Student: How does a binder grip a helical surface crowded with acidic side chains, yet interrupted by arginines and hydrophobic patches? That is the problem posed by this chemotaxis protein from Erysipelotrichaceae, and our binder is a nanobody.

The target: MATITTNKTKQVVMRNRIDVDGVPCKFQEYTINSDDPAKFNKSEWEADEAAKQLYKENRVAIRTAEAEFEDEVFALSEAMEAEKRRS

The starting nanobody: QVQLVESGGGSVQAGGSLRLSCAASGSISDLYYVGWFRQAPGKEREGVAALNPIIGKAYYADSVKGRFTVSLDNAKNTVYLQMNSLKPEDTALYYCAAVEGGSGGRLREEFYAYWGQGTQVTVSA

Computed backbone of the complex, before any changes:
């Protein structure tokens, strides 16, 4: 008489590439795990060494785009937390 | 490197007001987020309020919405936390924190790289 249970999980990766005049500049990557959506991980990097200067020259616009993408990440994290509590 | 110095803590009766200050080394506008956190005795540290100084957007914990306001004075390179209608439950050590580059922050302390020493707020019944 064994009791069989399962513990299913999933991972969502959200990626963004921010371009300046069509030139890749900055990348964001967030990883959200269903077993703990509130503690998502983030990574970021420049496209290359030249992109560091491009970022500095366009700092306000790029940081605005970064924040907008992060809004989407937080919204998904919160939605996944709500779904976890309902199951 | 960013250095943060909090001030403005103290004792106040319930219903009163206090304004906390967080002075930063370097330009506040270069920070991605400046956040306020608090830790009451025997509790986990929690996010209270945060400001993205570049886009001017503020975020608040539900427990303080409508009572607390975060603001920026670029000329003084200082972020403020105006605390109104204080309750005994607001008693805590309040920290200023910041993250300089990249994305992240808001009310999630794990994203913050720089922390002040804290300023005590005590609200008596």
């Amino acid at each position: 008489m064994a009791t069989i249970t399962t513990n299913k999980t999933k991972q969502v990766v959200m990626r963004n590439r921010i371009d300046v005049d069509g030139v890749p500049c900055k990348f964001q990557e967030y990883t959200i795990n269903s077993d703990d959506p509130a503690k998502f991980n983030k990574s970021e990097w420049e496209a290359d060494e030249a992109a560091k200067q491009l970022y500095k020259e366009n700092r306000v616009a790029i940081r605005t785009a970064e924040a907008e993408f992060e809004d989407e990440v937080f919204a998904l994290s919160e939605a996944m937390e709500a779904e976890k509590r309902r199951s | 490197q960013v250095q943060l110095v909090e001030s403005g803590g103290g004792s106040v009766q319930a219903g009163g007001s206090l304004r906390l200050s967080c002075a930063a080394s370097g330009s506040i506008s270069d920070l991605y987020y400046v956040g306020w956190f608090r830790q009451a005795p025997g509790k986990e540290r929690e996010g209270v309020a945060a400001l993205n100084p570049i886009i001017g957007k503020a975020y608040y914990a539900d427990s303080v919405k409508g009572r607390f306001t975060v603001s920026l004075d670029n000329a003084k390179n200082t972020v403020y936390l105006q605390m109104n209608s204080l309750k005994p439950e607001d008693t805590a050590l309040y920290y200023c924190a910041a993250v300089e580059g990249g994305s992240g922050g808001r009310l999630r302390e794990e994203f913050y790289a720089y922390w002040g020493q804290g300023t005590q707020v005590t609200v008596s019944a």

Tutor: Every structure and outcome here comes from prediction, not measurement. Numbering is sequential along each chain, with no antibody scheme. Each round modifies the baseline, the best design so far.

Student: What comes of the binder's glycine 56 to aspartate in CDR2, with glycine 101 to aspartate in CDR3?

Tutor: Predicted affinity increases, and this becomes the baseline. Position 56 makes no lasting contact, and 101 only grazes target Glu44, before and after. Binder Ile54 gains packing against target Arg59, but the contacts offer little explanation.

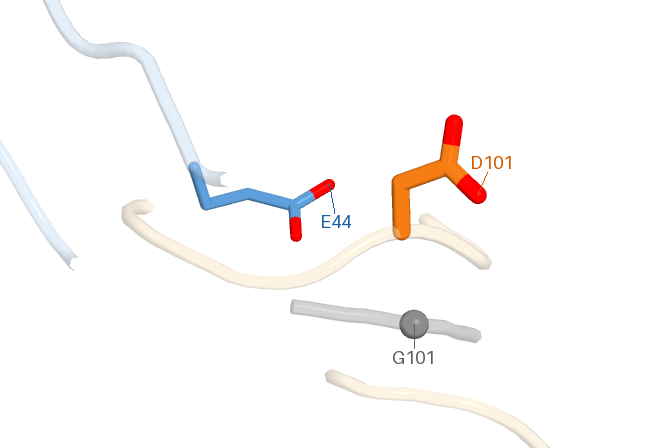
Glycine 101 to aspartate near Glu44, with the old side chain gray, the new orange and target residues blue. The close-ups each come from a single predicted structure, whose polar contacts are dashed; some don't hold up in repeat predictions, and the text doesn't count them.

Student: Tyrosine 33 to phenylalanine in CDR1, with valine 99 to alanine in CDR3?

Tutor: The pair is predicted to diminish binding. Tyr33 hydrogen-bonds to target Arg63 and Glu70; phenylalanine, lacking the hydroxyl, cannot. Binder Arg106 also loses Glu70, while position 99 stays uninvolved.

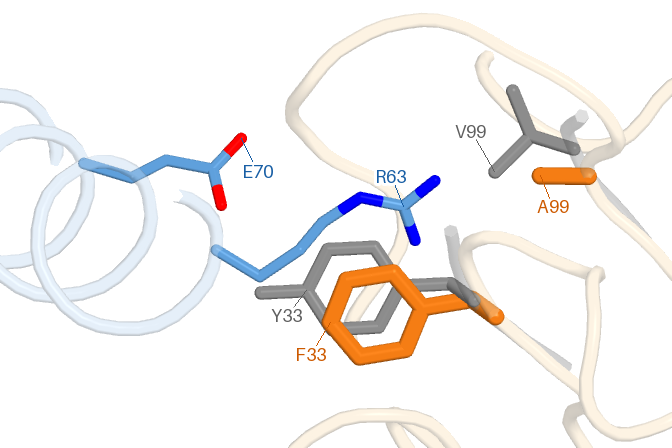
Tyrosine 33 to phenylalanine and valine 99 to alanine, with target Arg63 and Glu70.

Student: Tyrosine 33 to phenylalanine again, with glutamate 109 to proline in CDR3?

Tutor: Again predicted affinity decreases. The same bonds disappear, and neither residue at 109 engages the target. The repetition suggests that the hydroxyl matters in this pose.

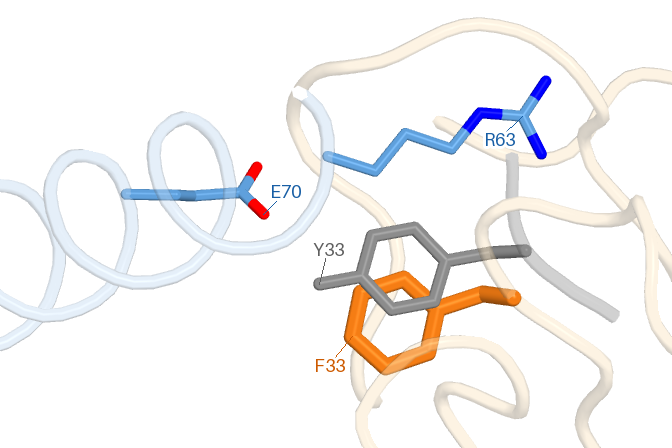
Tyrosine 33 to phenylalanine, with target Arg63 and Glu70.

Student: Tyrosine 59 to lysine in CDR2, with glycine 104 to glutamate in CDR3?

Tutor: That is computed to be strongly unfavorable, with no reliable pose to inspect. In the baseline, Tyr59 brushes target Asp71, and Gly104 lies near target Tyr30, Lys42 and Glu70. Glutamate might be crowded or repelled there.

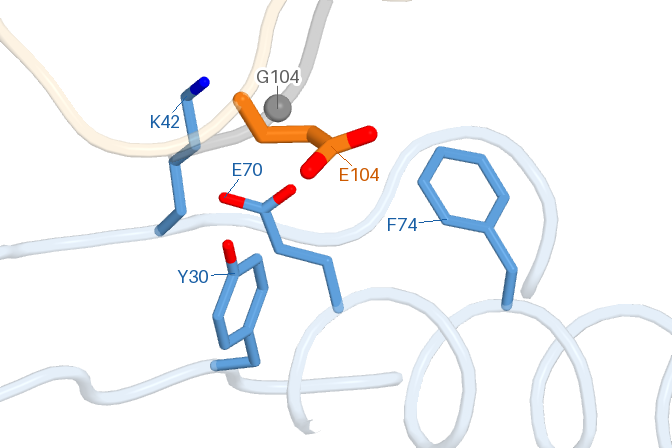
Glycine 104 to glutamate, with target Tyr30, Lys42, Glu70 and Phe74.

Student: Glycine 104 to asparagine and arginine 106 to asparagine, both in CDR3?

Tutor: Predicted affinity decreases sharply, and the placement is again uncertain. Arg106 normally forms salt bridges with target Glu70 and Asp71, which neutral asparagine cannot replace. Losing the flexible glycine may also hurt.

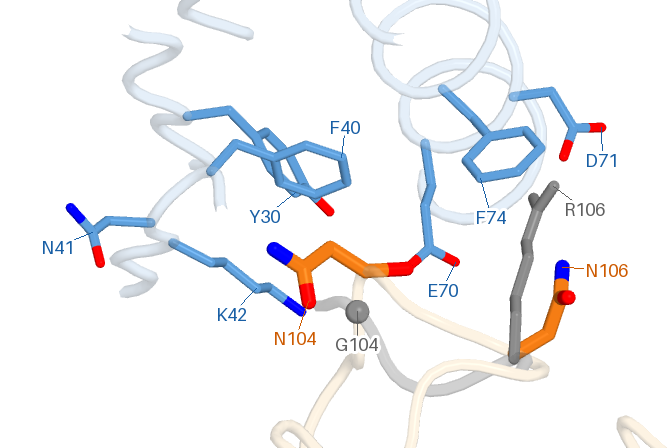
Glycine 104 and arginine 106 to asparagine, with target residues including Glu70, Asp71 and Phe74.

Student: Isoleucine 54 to valine and tyrosine 59 to asparagine, in CDR2?

Tutor: Predicted affinity holds steady, so the baseline stays. Valine, also branched and hydrophobic, keeps the packing against target Arg59, Val60 and Arg63. Binder Tyr59 has only a faint contact to lose.

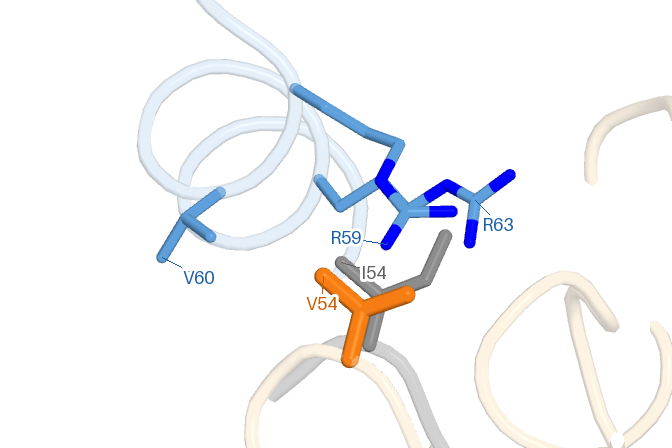
Isoleucine 54 to valine, with target Arg59, Val60 and Arg63.

Student: Tyrosine 32 to valine in CDR1, with serine 103 to threonine in CDR3?

Tutor: This is computed to be roughly neutral and is not kept. Valine forfeits hydrogen bonds to target Arg63, Glu66 and Glu70. However, the binder shifts: position 103 trades target Tyr30 and Lys42 for Phe40, and binder Tyr33 finds Asp71 and Phe74, perhaps compensating.

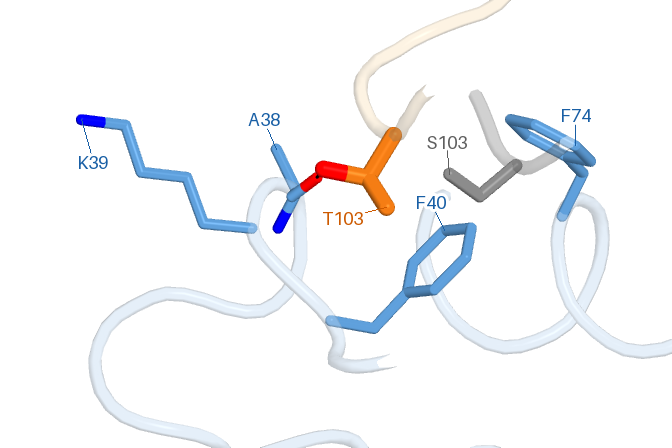
Serine 103 to threonine near target Phe40 and Phe74, with the old binder overlaid on the new pose.

Student: Arginine 106 to asparagine, with phenylalanine 111 to tyrosine, also in CDR3?

Tutor: Together they are predicted to diminish binding. Asn106 still touches target Phe74 but loses both salt bridges and a bond to the Ala67 backbone, a plausible cost on an acidic helix. Position 111 keeps target Lys42 but loses Phe40.

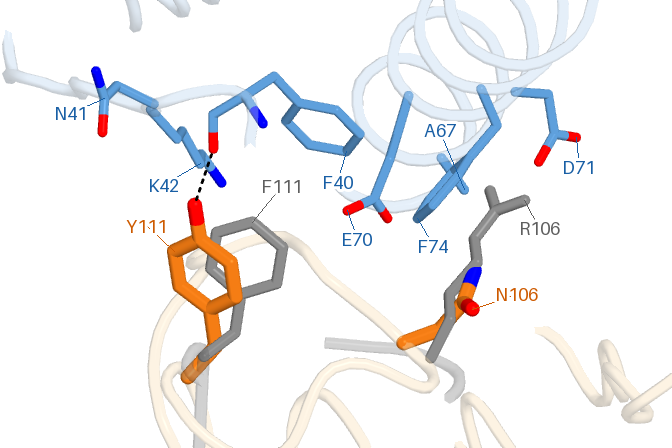
Arginine 106 to asparagine and phenylalanine 111 to tyrosine, with target residues including Phe40, Glu70 and Asp71.

Student: Proline 53 to leucine in CDR2, with glutamate 109 to proline?

Tutor: These are predicted to boost binding greatly, giving a new baseline. Neither position contacts the target steadily, but the pose moves: binder Tyr32, Ile54 and Ile55 settle against target Ala67, while binder Asp30 leaves target Arg59. Altered loop shape may be responsible, though neither replacement can take sole credit.

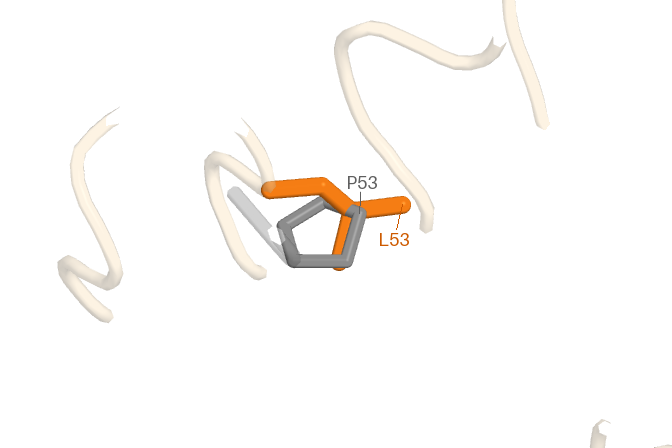
Proline 53 to leucine, with the old binder overlaid on the new pose and no target residue close enough to draw.

Student: From there, tyrosine 32 to asparagine and tyrosine 59 to leucine?

Tutor: Predicted affinity decreases steeply. In the new baseline, Tyr32 covers target Ala67 and bonds to Glu70, while Tyr59 rests against and bonds to target Asp71. The shorter replacements keep none of this, and the binder shifts.

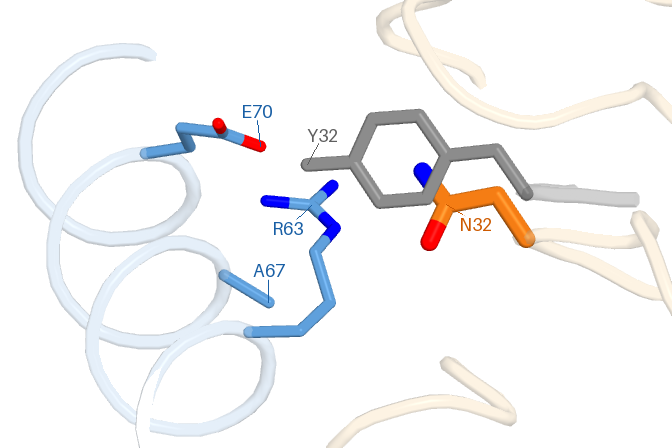
Tyrosine 32 to asparagine, with target Arg63, Ala67 and Glu70.

Student: Tyrosine 33 to phenylalanine on this baseline, with alanine 58 to threonine in CDR2?

Tutor: Predicted binding is about unchanged, so neither is adopted. Tyr33 now merely skims target Asp71, so its hydroxyl seems dispensable. Phe33 meets target Phe74 as binder Phe111 leaves it, and position 58 remains uninvolved.

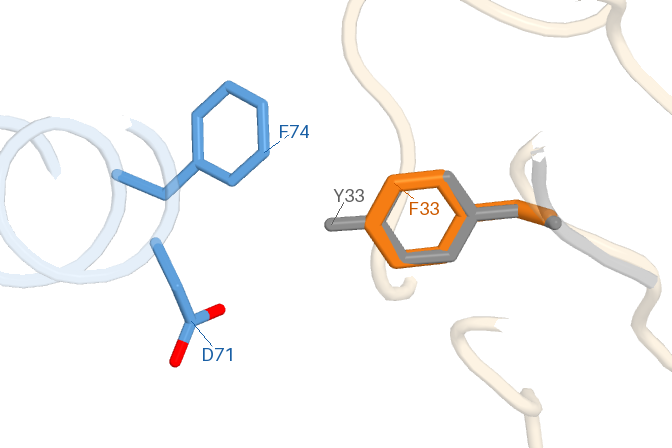
Tyrosine 33 to phenylalanine, with target Asp71 and Phe74.

Student: Tyrosine 32 to arginine, with phenylalanine 111 to lysine?

Tutor: The combination is computed to be highly unfavorable. Arg32 pairs with target Glu70 but loses Ala67 and approaches the like-charged Arg63. Lys111 exchanges packing on target Phe74 for a bond to the Ala38 backbone. These polar gains apparently cannot replace the rings.

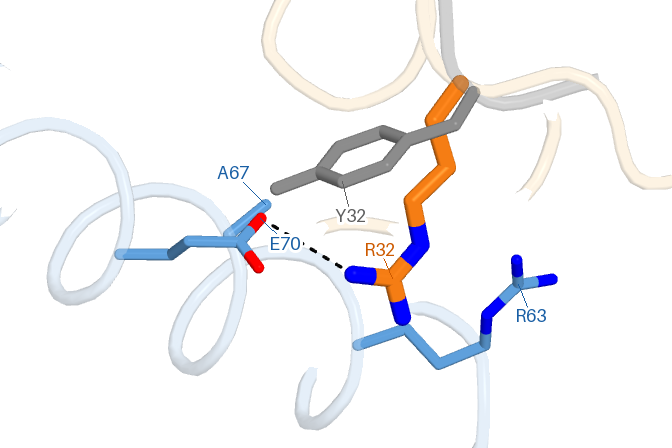
Tyrosine 32 to arginine, with target Arg63, Ala67 and Glu70.

Student: Tyrosine 33 to tryptophan, with arginine 106 to tyrosine?

Tutor: They are predicted to diminish binding severely. Both new rings reach target Phe74 in a shifted pose, but Arg106's salt bridges to target Asp71 and Glu78 vanish. Tyr106's hydrogen bond to Glu78 is probably a poor substitute.

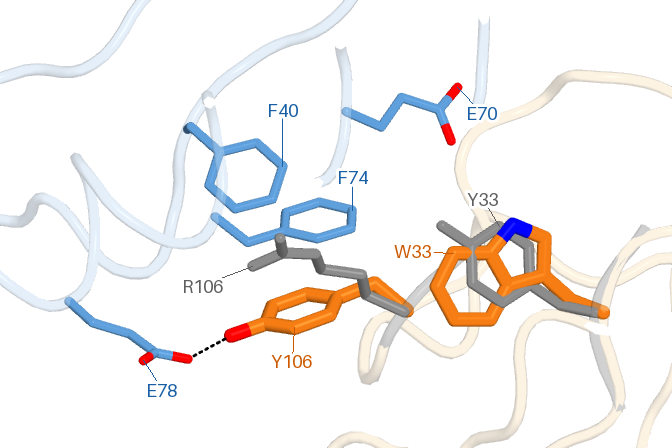
Arginine 106 to tyrosine and tyrosine 33 to tryptophan near target Phe40, Glu70, Phe74 and Glu78, with the old binder overlaid on the new pose.

Student: Tyrosine 32 to asparagine, with serine 103 to threonine?

Tutor: Predicted affinity decreases. Asn32 loses the packing on target Ala67 and the bond to Glu70. Position 103 gives up only a marginal contact, making the missing tyrosine the likelier cause.

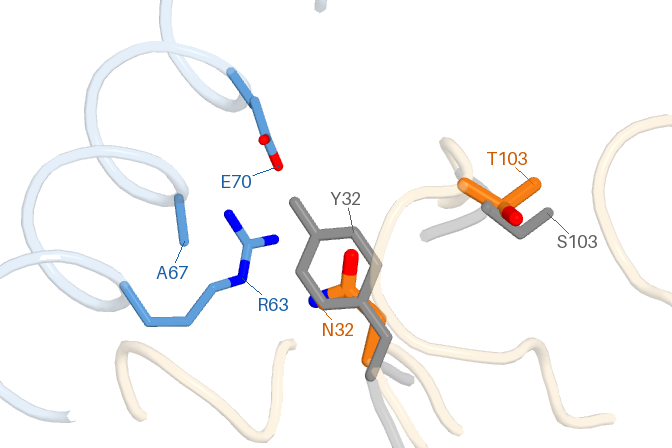
Tyrosine 32 to asparagine and serine 103 to threonine, with target Arg63, Ala67 and Glu70.

Student: Aspartate 101 to glutamine, with arginine 106 to lysine?

Tutor: This is computed to be unfavorable. Asp101's salt bridge to target Arg63 becomes a hydrogen bond. Lys106 retains target Phe74 and Glu78 but loses Asp71, suggesting that arginine's broad, charged tip spans the two acids better.

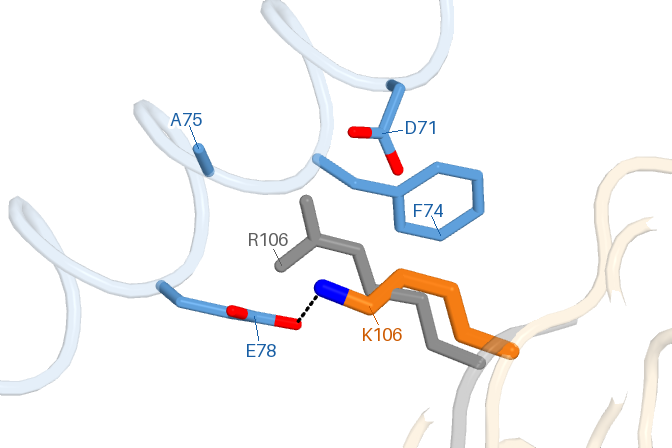
Arginine 106 to lysine, with target Asp71, Phe74, Ala75 and Glu78.

Student: Aspartate 101 to threonine, with phenylalanine 111 to tyrosine?

Tutor: Predicted affinity stays about level, and the baseline stands. Thr101 loses the bridge to target Arg63, but Tyr111 preserves the ring contact with target Phe74. Binder Arg108 gains target Ser77 and Glu81, possibly offsetting the loss.

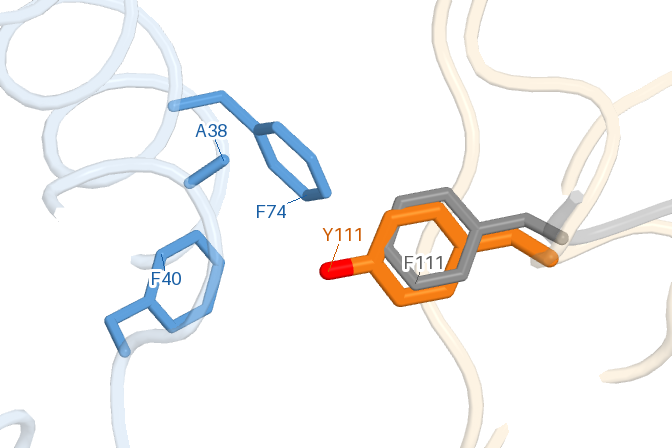
Phenylalanine 111 to tyrosine, with target Ala38, Phe40 and Phe74.

Student: Tyrosine 32 to phenylalanine, with phenylalanine 111 to glutamine?

Tutor: Here predicted affinity decreases dramatically. Phe32 still packs against target Ala67 and Glu70 but cannot hydrogen-bond, and Gln111 scarcely reaches target Phe74. Either loss could contribute.

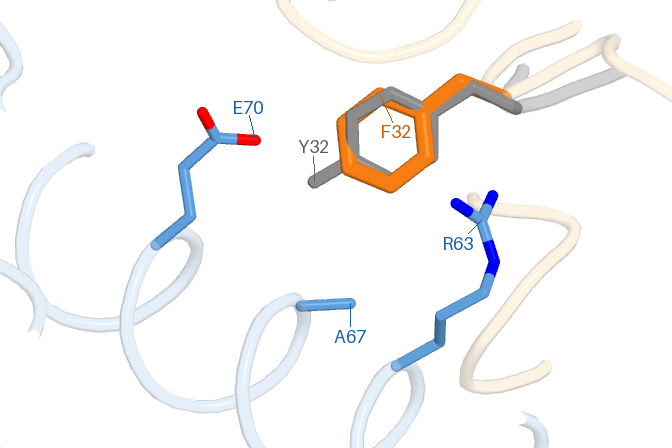
Tyrosine 32 to phenylalanine, with target Arg63, Ala67 and Glu70.

Student: Tyrosine 33 to leucine, with isoleucine 54 to proline?

Tutor: The result is computed to be very unfavorable. Leu33 makes no lasting contact. Pro54 keeps target Ala67 and adds a backbone bond to Thr64, but loses Arg63. Binder Asp101 and Phe111 lose their partners too, so the disturbance seems to spread.

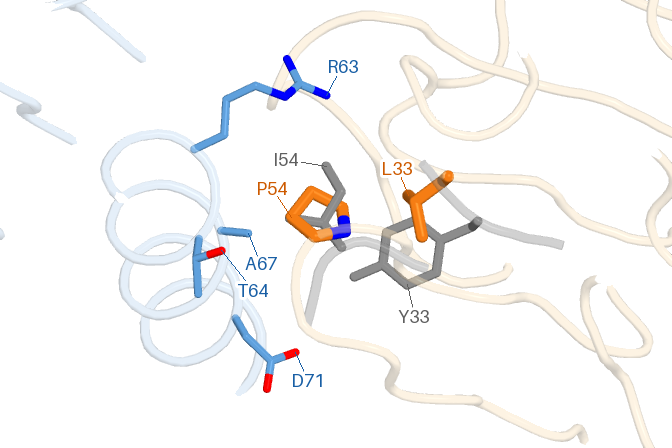
Isoleucine 54 to proline and tyrosine 33 to leucine, with target Arg63, Thr64, Ala67 and Asp71.

Student: Glycine 104 to methionine and glycine 105 to tyrosine, in CDR3?

Tutor: These are predicted to diminish binding substantially. The glycines lightly touch target Phe74, whereas their replacements reach target Phe40 and Ala38. The pose shifts, and binder Tyr59, Arg106 and Arg108 each lose a contact, suggesting that bulk displaces the loop.

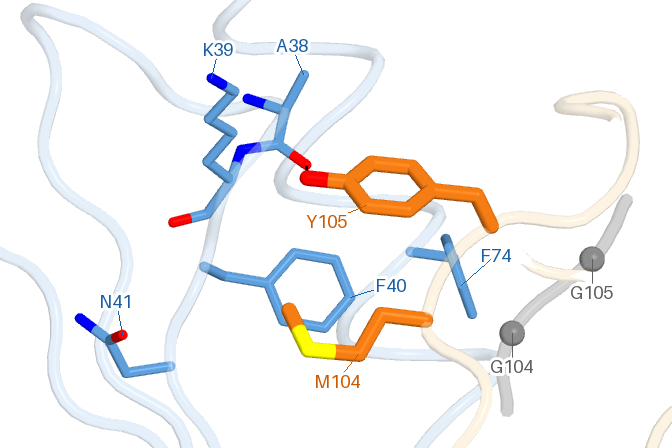
Glycine 104 to methionine and glycine 105 to tyrosine, with target residues including Ala38, Phe40 and Phe74.

Student: Which design is best overall?

Tutor: The one carrying proline 53 to leucine, glycine 56 to aspartate, glycine 101 to aspartate and glutamate 109 to proline. Its modelled interface is confident, and its predicted affinity is far above the starting design's.

Its sequence: QVQLVESGGGSVQAGGSLRLSCAASGSISDLYYVGWFRQAPGKEREGVAALNLIIDKAYYADSVKGRFTVSLDNAKNTVYLQMNSLKPEDTALYYCAAVEDGSGGRLRPEFYAYWGQGTQVTVSA

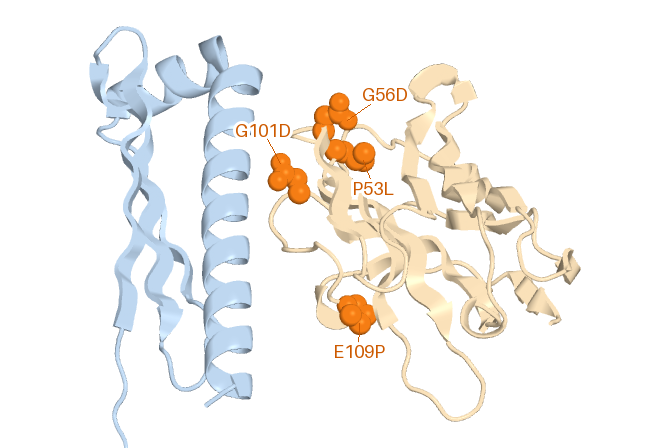
The final complex, with the target pale blue, the binder pale orange and side chains that differ from the start as orange spheres.

Student: So what does this target want from a binder?

Tutor: The predictions favor hydrophobic packing bordered by well-placed polar groups. Binder Tyr32, Ile54 and Ile55 cover target Ala67, with the tyrosine also bonding to Glu70. Binder Lys57 and Tyr59 offer target Asp71 a charge and a hydroxyl. Arginine at 106 spans target Asp71 and Glu78 while lying against Phe74, which also suits an aromatic ring at 111. Binder Arg108 holds the target's Ala38 backbone, and Asp101 pairs with target Arg63, though that bridge appears replaceable.

Since replacements come in pairs, individual preferences remain inferences. Still, the predictions favor keeping Leu53 and Pro109 together, and avoiding side chains at Gly104 and Gly105, proline at 54, nonaromatic polar residues at 32 and 111, and any of the tested substitutes for Arg106.